Working through a minibinder for a MIP18 family-like protein

The starting design is a 69-residue minibinder with four helices, modelled against a MIP18 family-like domain-containing protein from Myxococcota. All structures and outcomes here are computed predictions, untested in the laboratory.

Target sequence: MSDQPLPLKELDEVLEDLVTLLKNPDVGAELTARGVNVSLAIVGAEGLAAYVHGDKERAADDLLTVGEEIKSRLAQSGSEEKPS

Starting binder sequence: MSLEELIEAYLSIFASKSKEEMKKNLKLFFKALKEIAGVSDEELKEFIDFFEEVNEDFKEFLEEVLKEL

Computed backbone of the complex, before any changes:
Amino acid sequence: MSDQPLPLKELDEVLEDLVTLLKNPDVGAELTARGVNVSLAIVGAEGLAAYVHGDKERAADDLLTVGEEIKSRLAQSGSEEKPS
Amino acid sequence: MSLEELIEAYLSIFASKSKEEMKKNLKLFFKALKEIAGVSDEELKEFIDFFEEVNEDFKEFLEEVLKEL
Repeated sequence: MSDQPLPLKELDEVLEDLVTLLKNPDVGAELTARGVNVSLAIVGAEGLAAYVHGDKERAADDLLTVGEEIKSRLAQSGSEEKPS
Repeated sequence: MSLEELIEAYLSIFASKSKEEMKKNLKLFFKALKEIAGVSDEELKEFIDFFEEVNEDFKEFLEEVLKEL
């Protein structure tokens, strides 16, 4: 039974649970040590949950933040590393 | 594909250190959305089109990811 696909209507609940998990300080510290941008992951999950709920204004605000940061990282990845 | 794999792919997007790594993790995440959450190709396209008003460069990147699924 564990192989059933999630109904679309429960995806927002999964994303909200993920937000709660990411906001746990111990979990956040563990993920940060792994290199995860936890604050951005929280915003992205909130934005995706809002999108699934049909709250496009909240989704746009959150996903703008994510998209701008990812764009900055992609541009930084295309920049030369400083020689040492 | 499992819920744990969807969550891990999502988190890995935010740990990605290169364009190639981020594309790989986005492919996994989109694939997991389709297989686990039943998200259709049309729904993914609508989601990506939503980024046109948010961040056009990121929209183009996501379109590249979608083509490679």

The binder's first helix lays Tyr10, Leu11 and Phe14 on a nonpolar target surface that includes Leu18, Leu31 and Ala41. Its third helix sets Phe47 and Phe50 around the target's Tyr51 and Leu63, and its fourth reaches the target's Ile70 and Lys71. Each variant mutates the current lead, the best design so far, and is compared with it.

What does A15L/K17Q/F50L do to the starting design? It is predicted to weaken binding greatly, and no reliable pose emerges. In the lead, the binder's Ala15 rests on the target's Val36, loop residue Lys17 has no steady partner, and Phe50 lies against the target's Tyr51, Lys56, Ala59, Ala60 and Leu63. Leucine could crowd the first site or underfill the last.

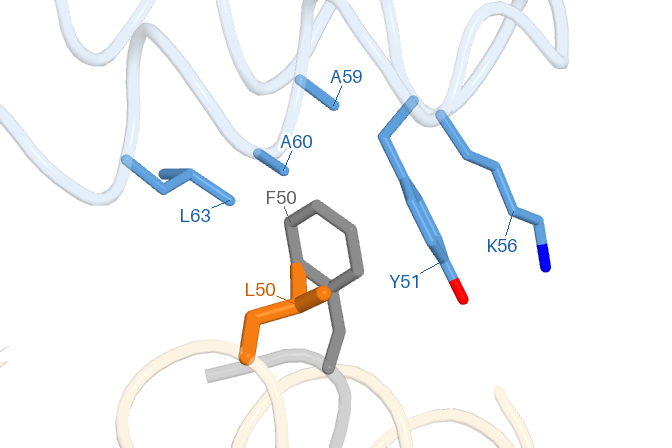
F50L beside the target's Tyr51, Lys56, Ala59, Ala60 and Leu63, with the old side chain gray, the new one orange and target residues blue. Here and below, any dashes link polar atoms that lie close in one sampled model; only those that persist from model to model count as bonds in the text.

How does Y10R/F61V fare? The predicted effect is strongly negative, leaving the binder's placement uncertain. Its Tyr10 had covered the target's Leu18, Ala41, Ala45 and Leu48, hydrogen bonding to the alanines' backbone. Arginine probably brings an unwelcome charge there, although shrinking Phe61, a fourth-helix residue without steady target contact, could disturb the fold.

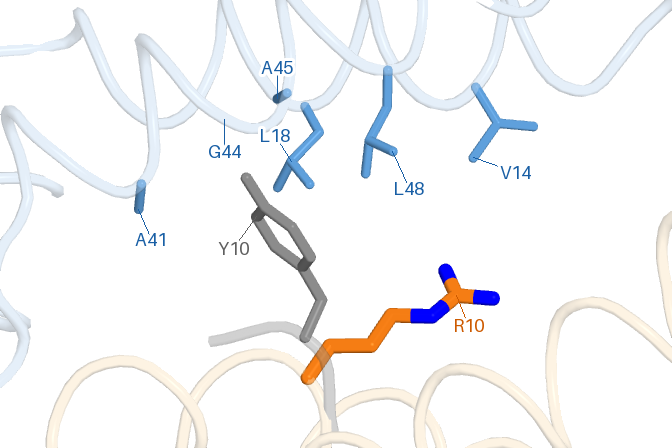
Y10R, laid onto the earlier pose, near the target's Leu18, Ala41, Ala45 and Leu48.

What follows from L3E/K19E/A37M? The score is essentially unchanged, and the lead stays. The binder's Glu3 touches the target's Val14 as leucine did, and Glu19, in the second helix, leans on the target's Leu74. Loop residue Met37 reaches beyond the target's Leu11 to Glu10 and Val14, but extra contact brings no net gain.

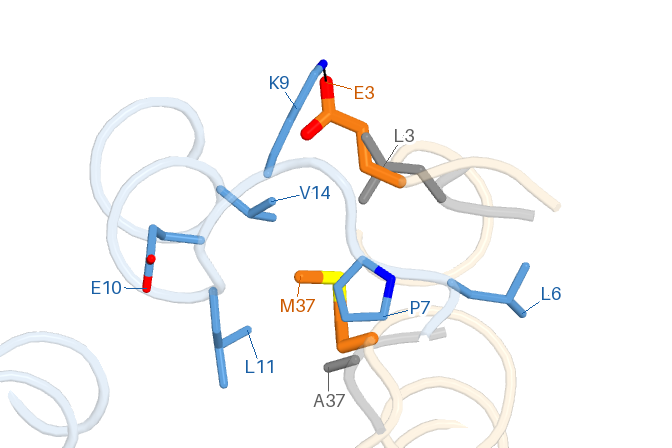
A37M and L3E near the target's Glu10, Leu11 and Val14.

And I36E/E46K/F50L? This variant is inferior by the score. The binder's loop residue 36 loses the target's Leu6, while position 46 still only grazes the target's Tyr51. Of the patch that Phe50 covered, the binder's Leu50 keeps just Tyr51. Lost nonpolar contact at either 36 or 50 could explain the decline.

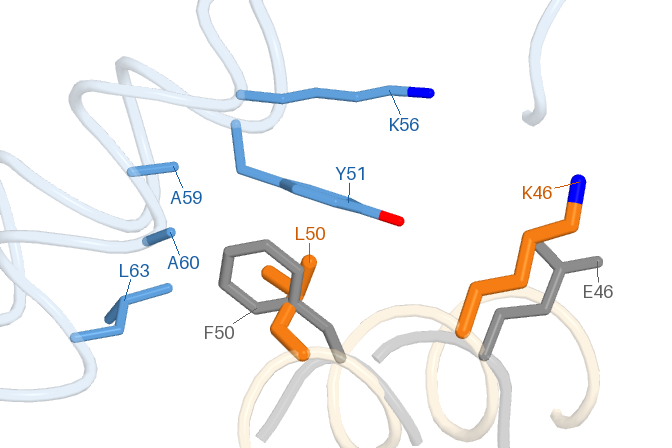
F50L and E46K beside the target's Tyr51, Lys56, Ala60 and Leu63.

What happens with F14S/E35R/F50S? The modelled interface deteriorates severely, with no dependable pose. The binder's Phe14 had nestled against the target's Leu40, Ala41 and Val66, with a backbone hydrogen bond to Asn37. Serine can replace neither that ring nor the binder's Phe50, which likely matters more than the change at Glu35, a residue without a steady target partner.

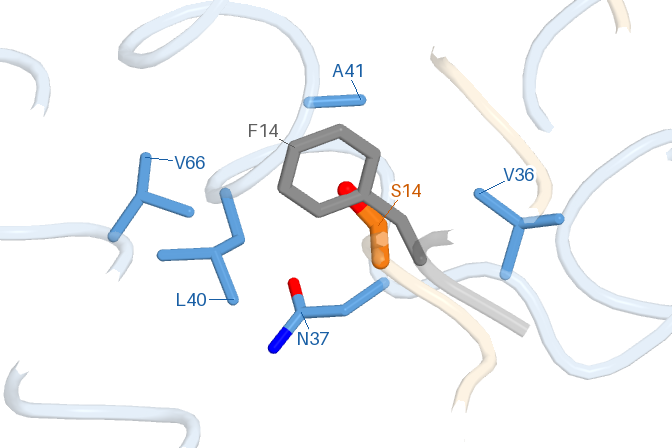
F14S near the target's Asn37, Leu40, Ala41 and Val66.

Where does L3A/M22Y/F58M leave the design? It is predicted to strengthen binding and becomes the current lead. The binder's Ala3 releases the target's Val14, which its Ile7 now touches. On the second helix, Tyr22 spans the target's Ile70 and Leu74; on the fourth, flexible Met58 adds the target's Lys71 to Gly67 and Ile70. The binder's Asn55 also gains contact with the target's Leu64 and a hydrogen bond to the Leu63 backbone. Broader coverage of this helix may help, though no single mutation can be credited.

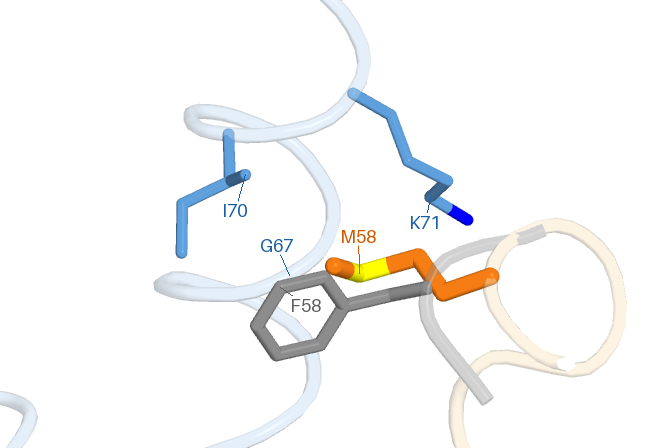
F58M against the target's Gly67, Ile70 and Lys71.

How does K19Q/F29Y/E43L compare with this lead? The predicted effect is negative. The binder's Gln19 keeps the target's Leu74, and third-helix position 43 still only brushes the target's Leu8. The binder's Tyr29 has a looser hold on the target's Leu48 than phenylalanine did, perhaps because its hydroxyl suits nonpolar surroundings poorly.

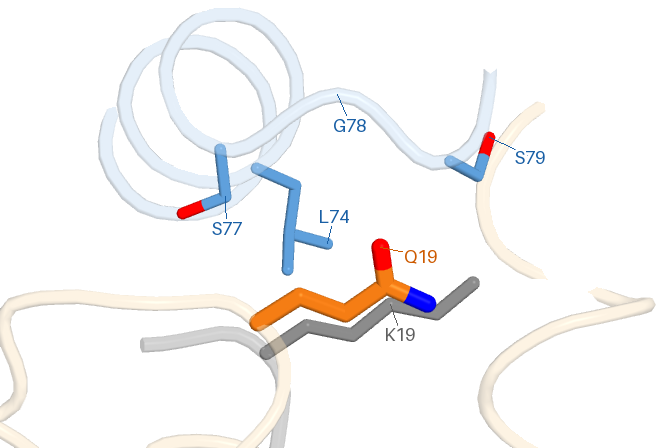
K19Q near the target's Leu74 and Ser77.

What about I7L/F50N? It is far inferior by the score. The binder's Leu7 preserves contact with the target's Val14 and Leu18, but small, polar Asn50 abandons the ring's patch and merely skims the target's Tyr51, making it the likelier cause. The binder also loses the Asn55 hydrogen bond and a Met58 contact, while its Glu46 gains a salt bridge to the target's Lys56.

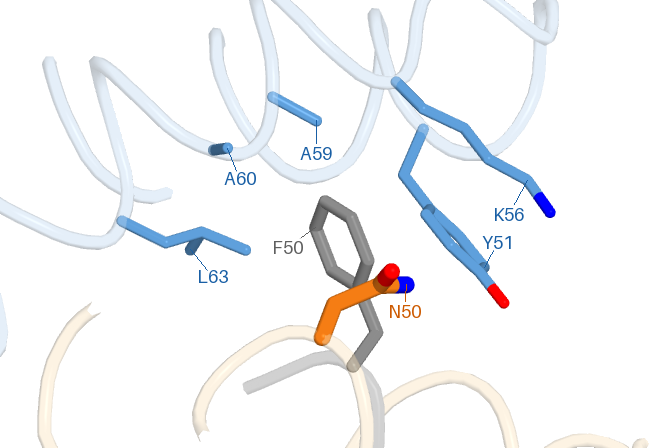
F50N beside the target's Tyr51, Lys56, Ala59, Ala60 and Leu63.

What does Y22L/F51M do? Predicted binding holds about level, so the lead is kept. The binder's Leu22 has less contact with the target's Ile70 and Leu74, and Met51 eases off the target's Leu63, which the binder's Val54 picks up. Neither ring seems essential when another nonpolar side chain replaces it.

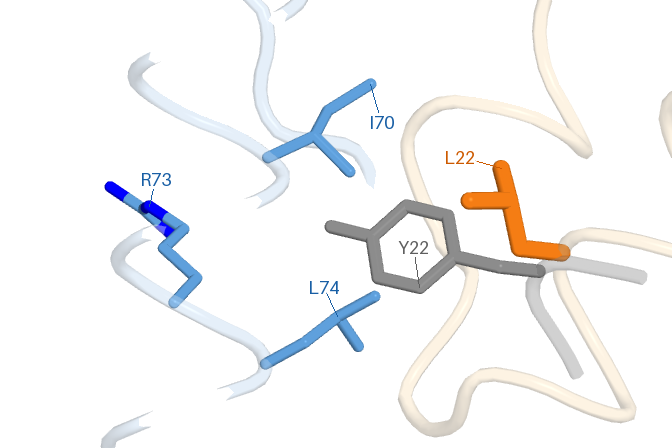
Y22L near the target's Ile70 and Leu74.

How does the first helix take I7R/E8D/A15P? The modelled interface deteriorates sharply. The binder's Arg7 loses the target's Val14, and Asp8 gives up a faint contact with the target's Arg34. The binder's Pro15 touches the target's Gly35 and Val36, but neighboring Phe14 loses the target's Val66 and its hydrogen bond to Asn37. Proline may distort the helix end, and arginine is a poor substitute for nonpolar isoleucine.

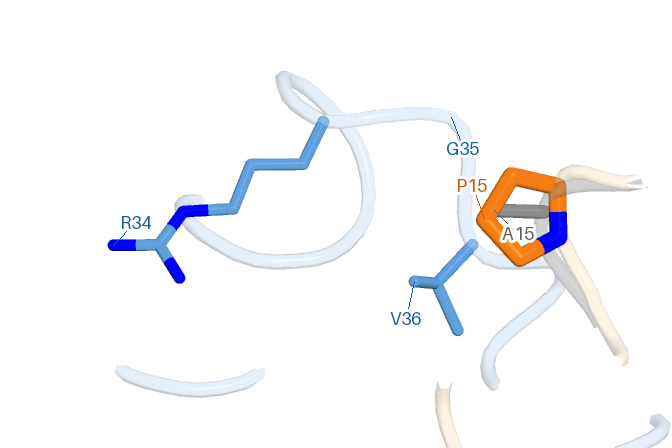
A15P beside the target's Arg34, Gly35 and Val36.

What is the result of A15S/K19L/N55I? Binding is predicted to weaken greatly, with no trustworthy pose. Serine puts a polar group by the target's Val36, leucine replaces the lysine on its Leu74, and isoleucine cannot make the side-chain hydrogen bond from the binder's loop to the target's Leu63. These modest changes do not clearly explain so large a drop.

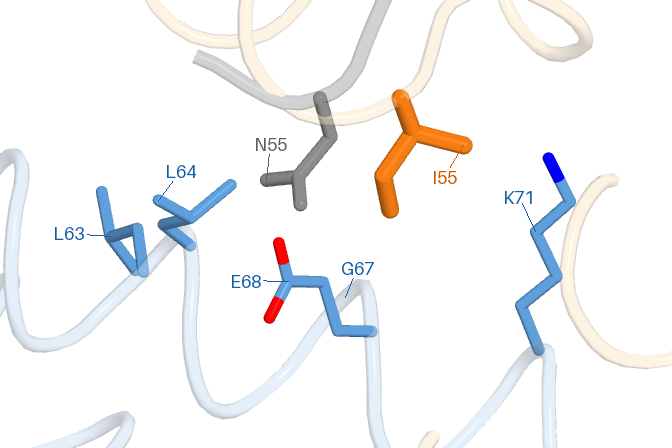
N55I near the target's Leu63, Leu64 and Glu68.

Next, L11W/F14S? The predicted effect is heavily negative, and the complex cannot be placed with confidence. The binder's Leu11 had fitted against the target's Leu22 and Leu31, where tryptophan may be too bulky. Serine again removes the ring from the target's Leu40, Ala41 and Val66. Either could be responsible.

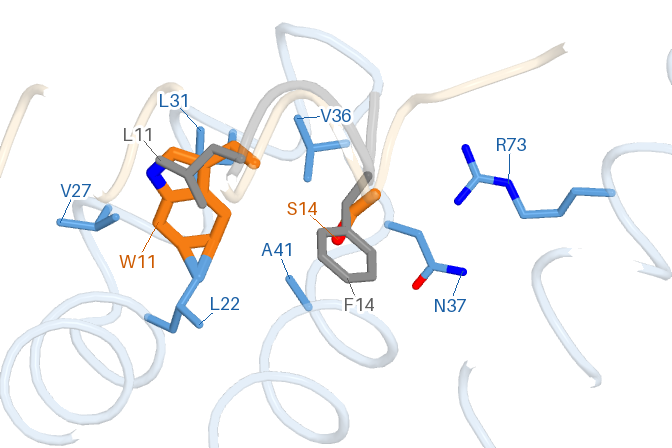
L11W and F14S near the target's Leu22, Leu31, Asn37 and Ala41.

How does L11K/F47Y perform? It is much inferior by the score, without a settled pose. Lysine brings charge to the target's Leu22 and Leu31. Tyrosine adds a hydroxyl where the binder's Phe47 sat among the target's Leu48, Tyr51 and Leu63. Both plausibly bury polar groups that lack partners.

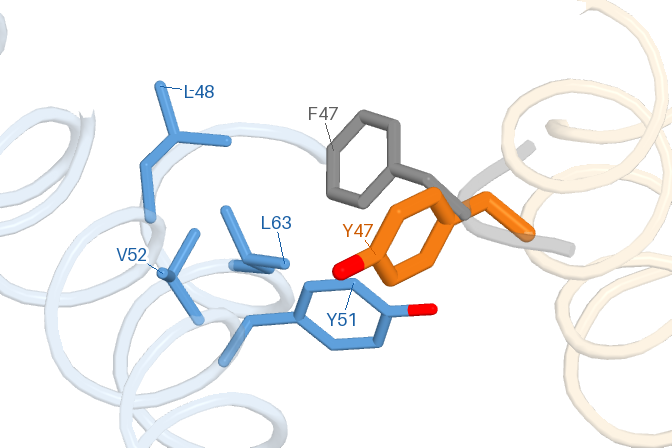
F47Y, laid onto the earlier pose, near the target's Leu48, Tyr51 and Leu63.

What comes of K19E/F47Y/F50Y? The modelled interface deteriorates greatly. The binder's Tyr47 leaves the target's Leu48 and Tyr51 for Ala60, keeping Leu63, while Tyr50 touches only the target's Glu57 and Ala60. The binder's Glu19 loosens from the target's Leu74, but that mutation appeared earlier in a neutral variant. The hydroxyls are therefore the stronger suspects, suggesting that an aromatic ring alone is insufficient.

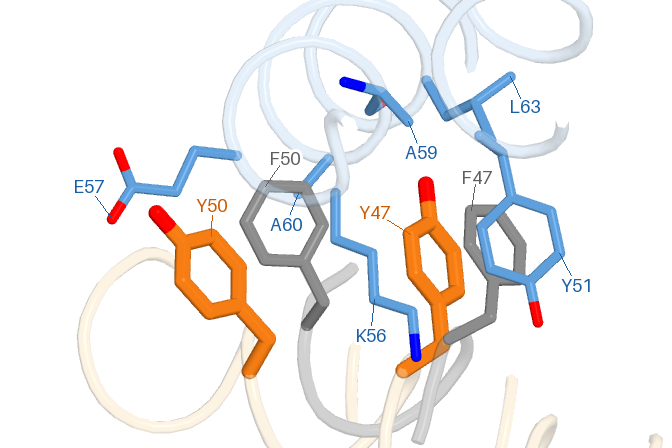
F50Y and F47Y, with the old binder laid onto the new pose, near the target's Tyr51, Glu57, Ala60 and Leu63.

What does M1S/D57E bring? The predicted effect is positive, and this variant takes over as lead. The binder's first residue has no steady target contact either way. In the previous lead, fourth-helix Asp57 simply lay against the target's Lys71; the longer glutamate forms a salt bridge. That plausibly explains the gain, which comes despite losing the binder's Asn55 hydrogen bond and the contact between its Phe50 and the target's Leu63.

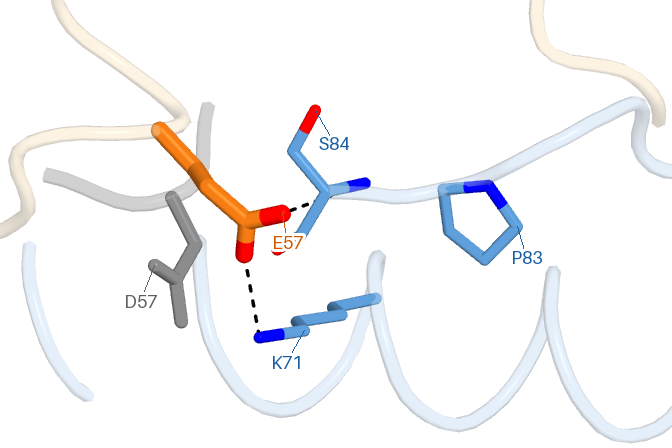
D57E near the target's Lys71, Pro83 and Ser84.

And K17G/Y22L/N55D? The score hardly moves, and the lead remains. The binder's Gly17 just brushes the target's Leu74 and Ser77, and Leu22 again sits lightly on the target's Ile70 and Leu74. The binder's Asp55 forms a salt bridge to the target's Lys71, which may add little with the binder's Glu57 already there.

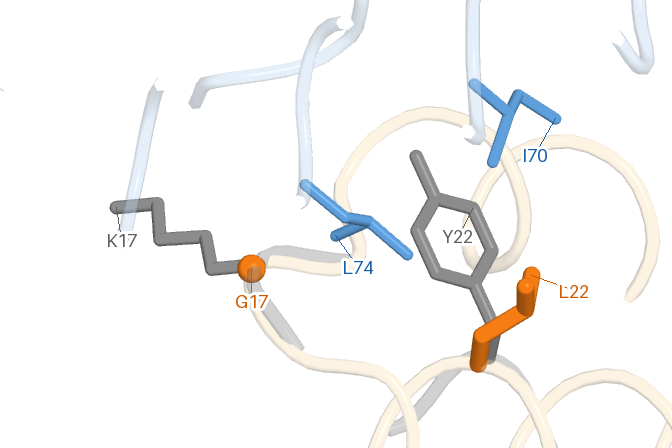
Y22L and K17G near the target's Ile70 and Leu74.

How does Y10F/A37K/E43D fare? The modelled interface improves, and these mutations are carried forward. The binder's Phe10 gives up tyrosine's hydrogen bonds but keeps its nonpolar contacts and adds the target's Gly44. The binder's Lys37 and Asp43 only graze the target, while its Ile36 settles onto the target's Glu10 and Leu11. The hydroxyl appears dispensable, though the gain could come from either the ring or the loop.

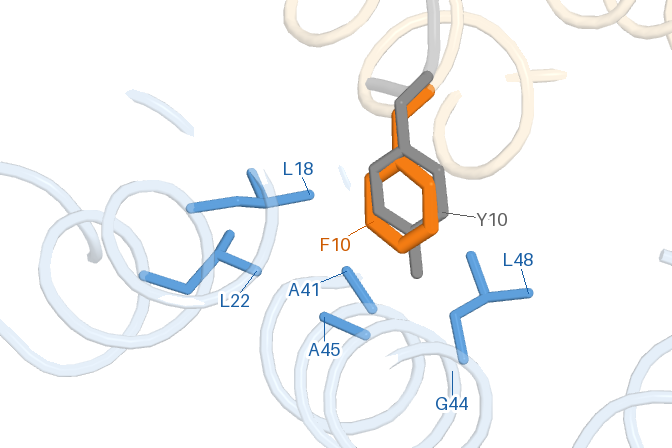
Y10F among the target's Leu18, Ala41, Gly44, Ala45 and Leu48.

What happens with E21D/L33E/F47H? It is predicted to weaken binding drastically, and no convincing pose is found. The binder's Glu21 had no steady target contact, but its second-helix Leu33 lay on the target's Leu11 and its Phe47 on the target's Leu48, Tyr51 and Leu63. Charged glutamate and polar histidine probably suit those greasy surfaces badly.

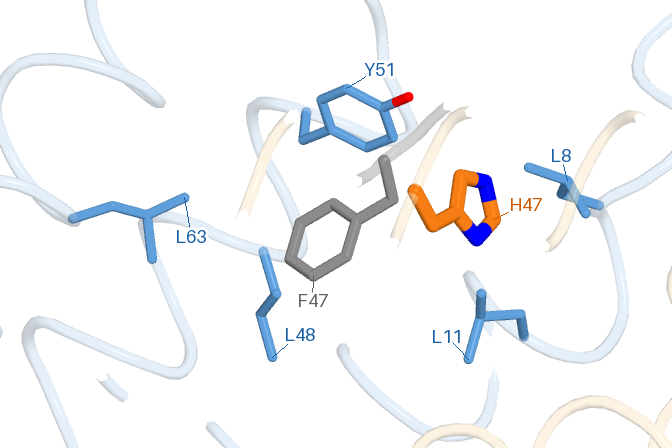
F47H, laid onto the earlier pose, near the target's Leu48, Tyr51 and Leu63.

What does I7F/E21Q do? The predicted effect is negative. The binder's Phe7 extends beyond the target's Val14 and Leu18 to Asp17 and Leu21, while Gln21 stays clear of the target. The ring may be too bulky, but the contacts alone do not explain the decline.

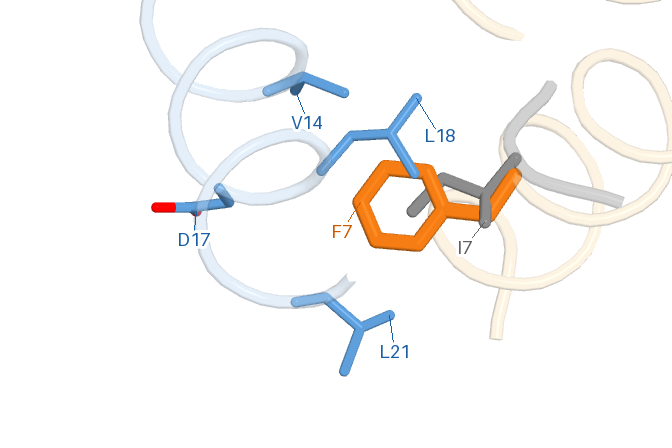
I7F against the target's Val14, Asp17, Leu18 and Leu21.

The best design overall carries M1S/L3A/Y10F/M22Y/A37K/E43D/D57E/F58M. It is far superior to the start by the score, with a confidently predicted interface.

Final binder sequence: SSAEELIEAFLSIFASKSKEEYKKNLKLFFKALKEIKGVSDEDLKEFIDFFEEVNEEMKEFLEEVLKEL

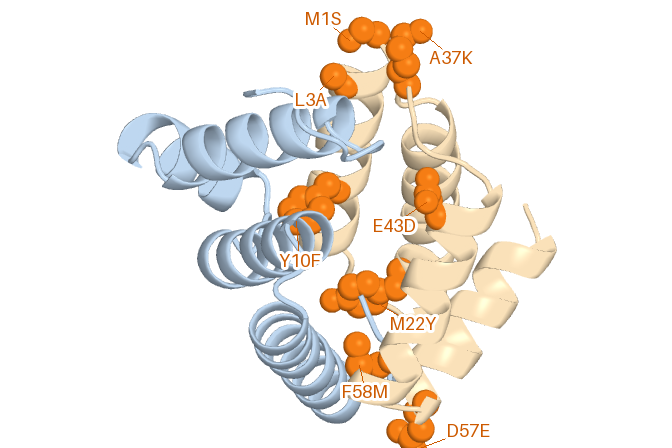
The final complex, with the target pale blue, the binder pale orange and side chains that differ from the start as orange spheres.

The predictions favor a largely nonpolar interface built on four binder phenylalanines: Phe10 over the target's Leu18, Ala41, Ala45 and Leu48, Phe14 against its Leu40 and Val66, and Phe47 and Phe50 around its Tyr51, Ala60 and Leu63. They favor moderate aliphatic side chains at binder positions 7, 11 and 33, alanine at 15, and Glu57 paired with the target's Lys71. Binder positions 22 and 51 appear to accept leucine and methionine, respectively, in place of rings.

Since mutations came in groups, the cautions are inferences. The predictions argue against shrinking the four rings, adding polarity at binder positions 47 or 50, placing charge at 7, 10, 11 or 33, and adding bulk at 7, 11 or 15. Extra contacts or salt bridges do not by themselves guarantee stronger predicted binding.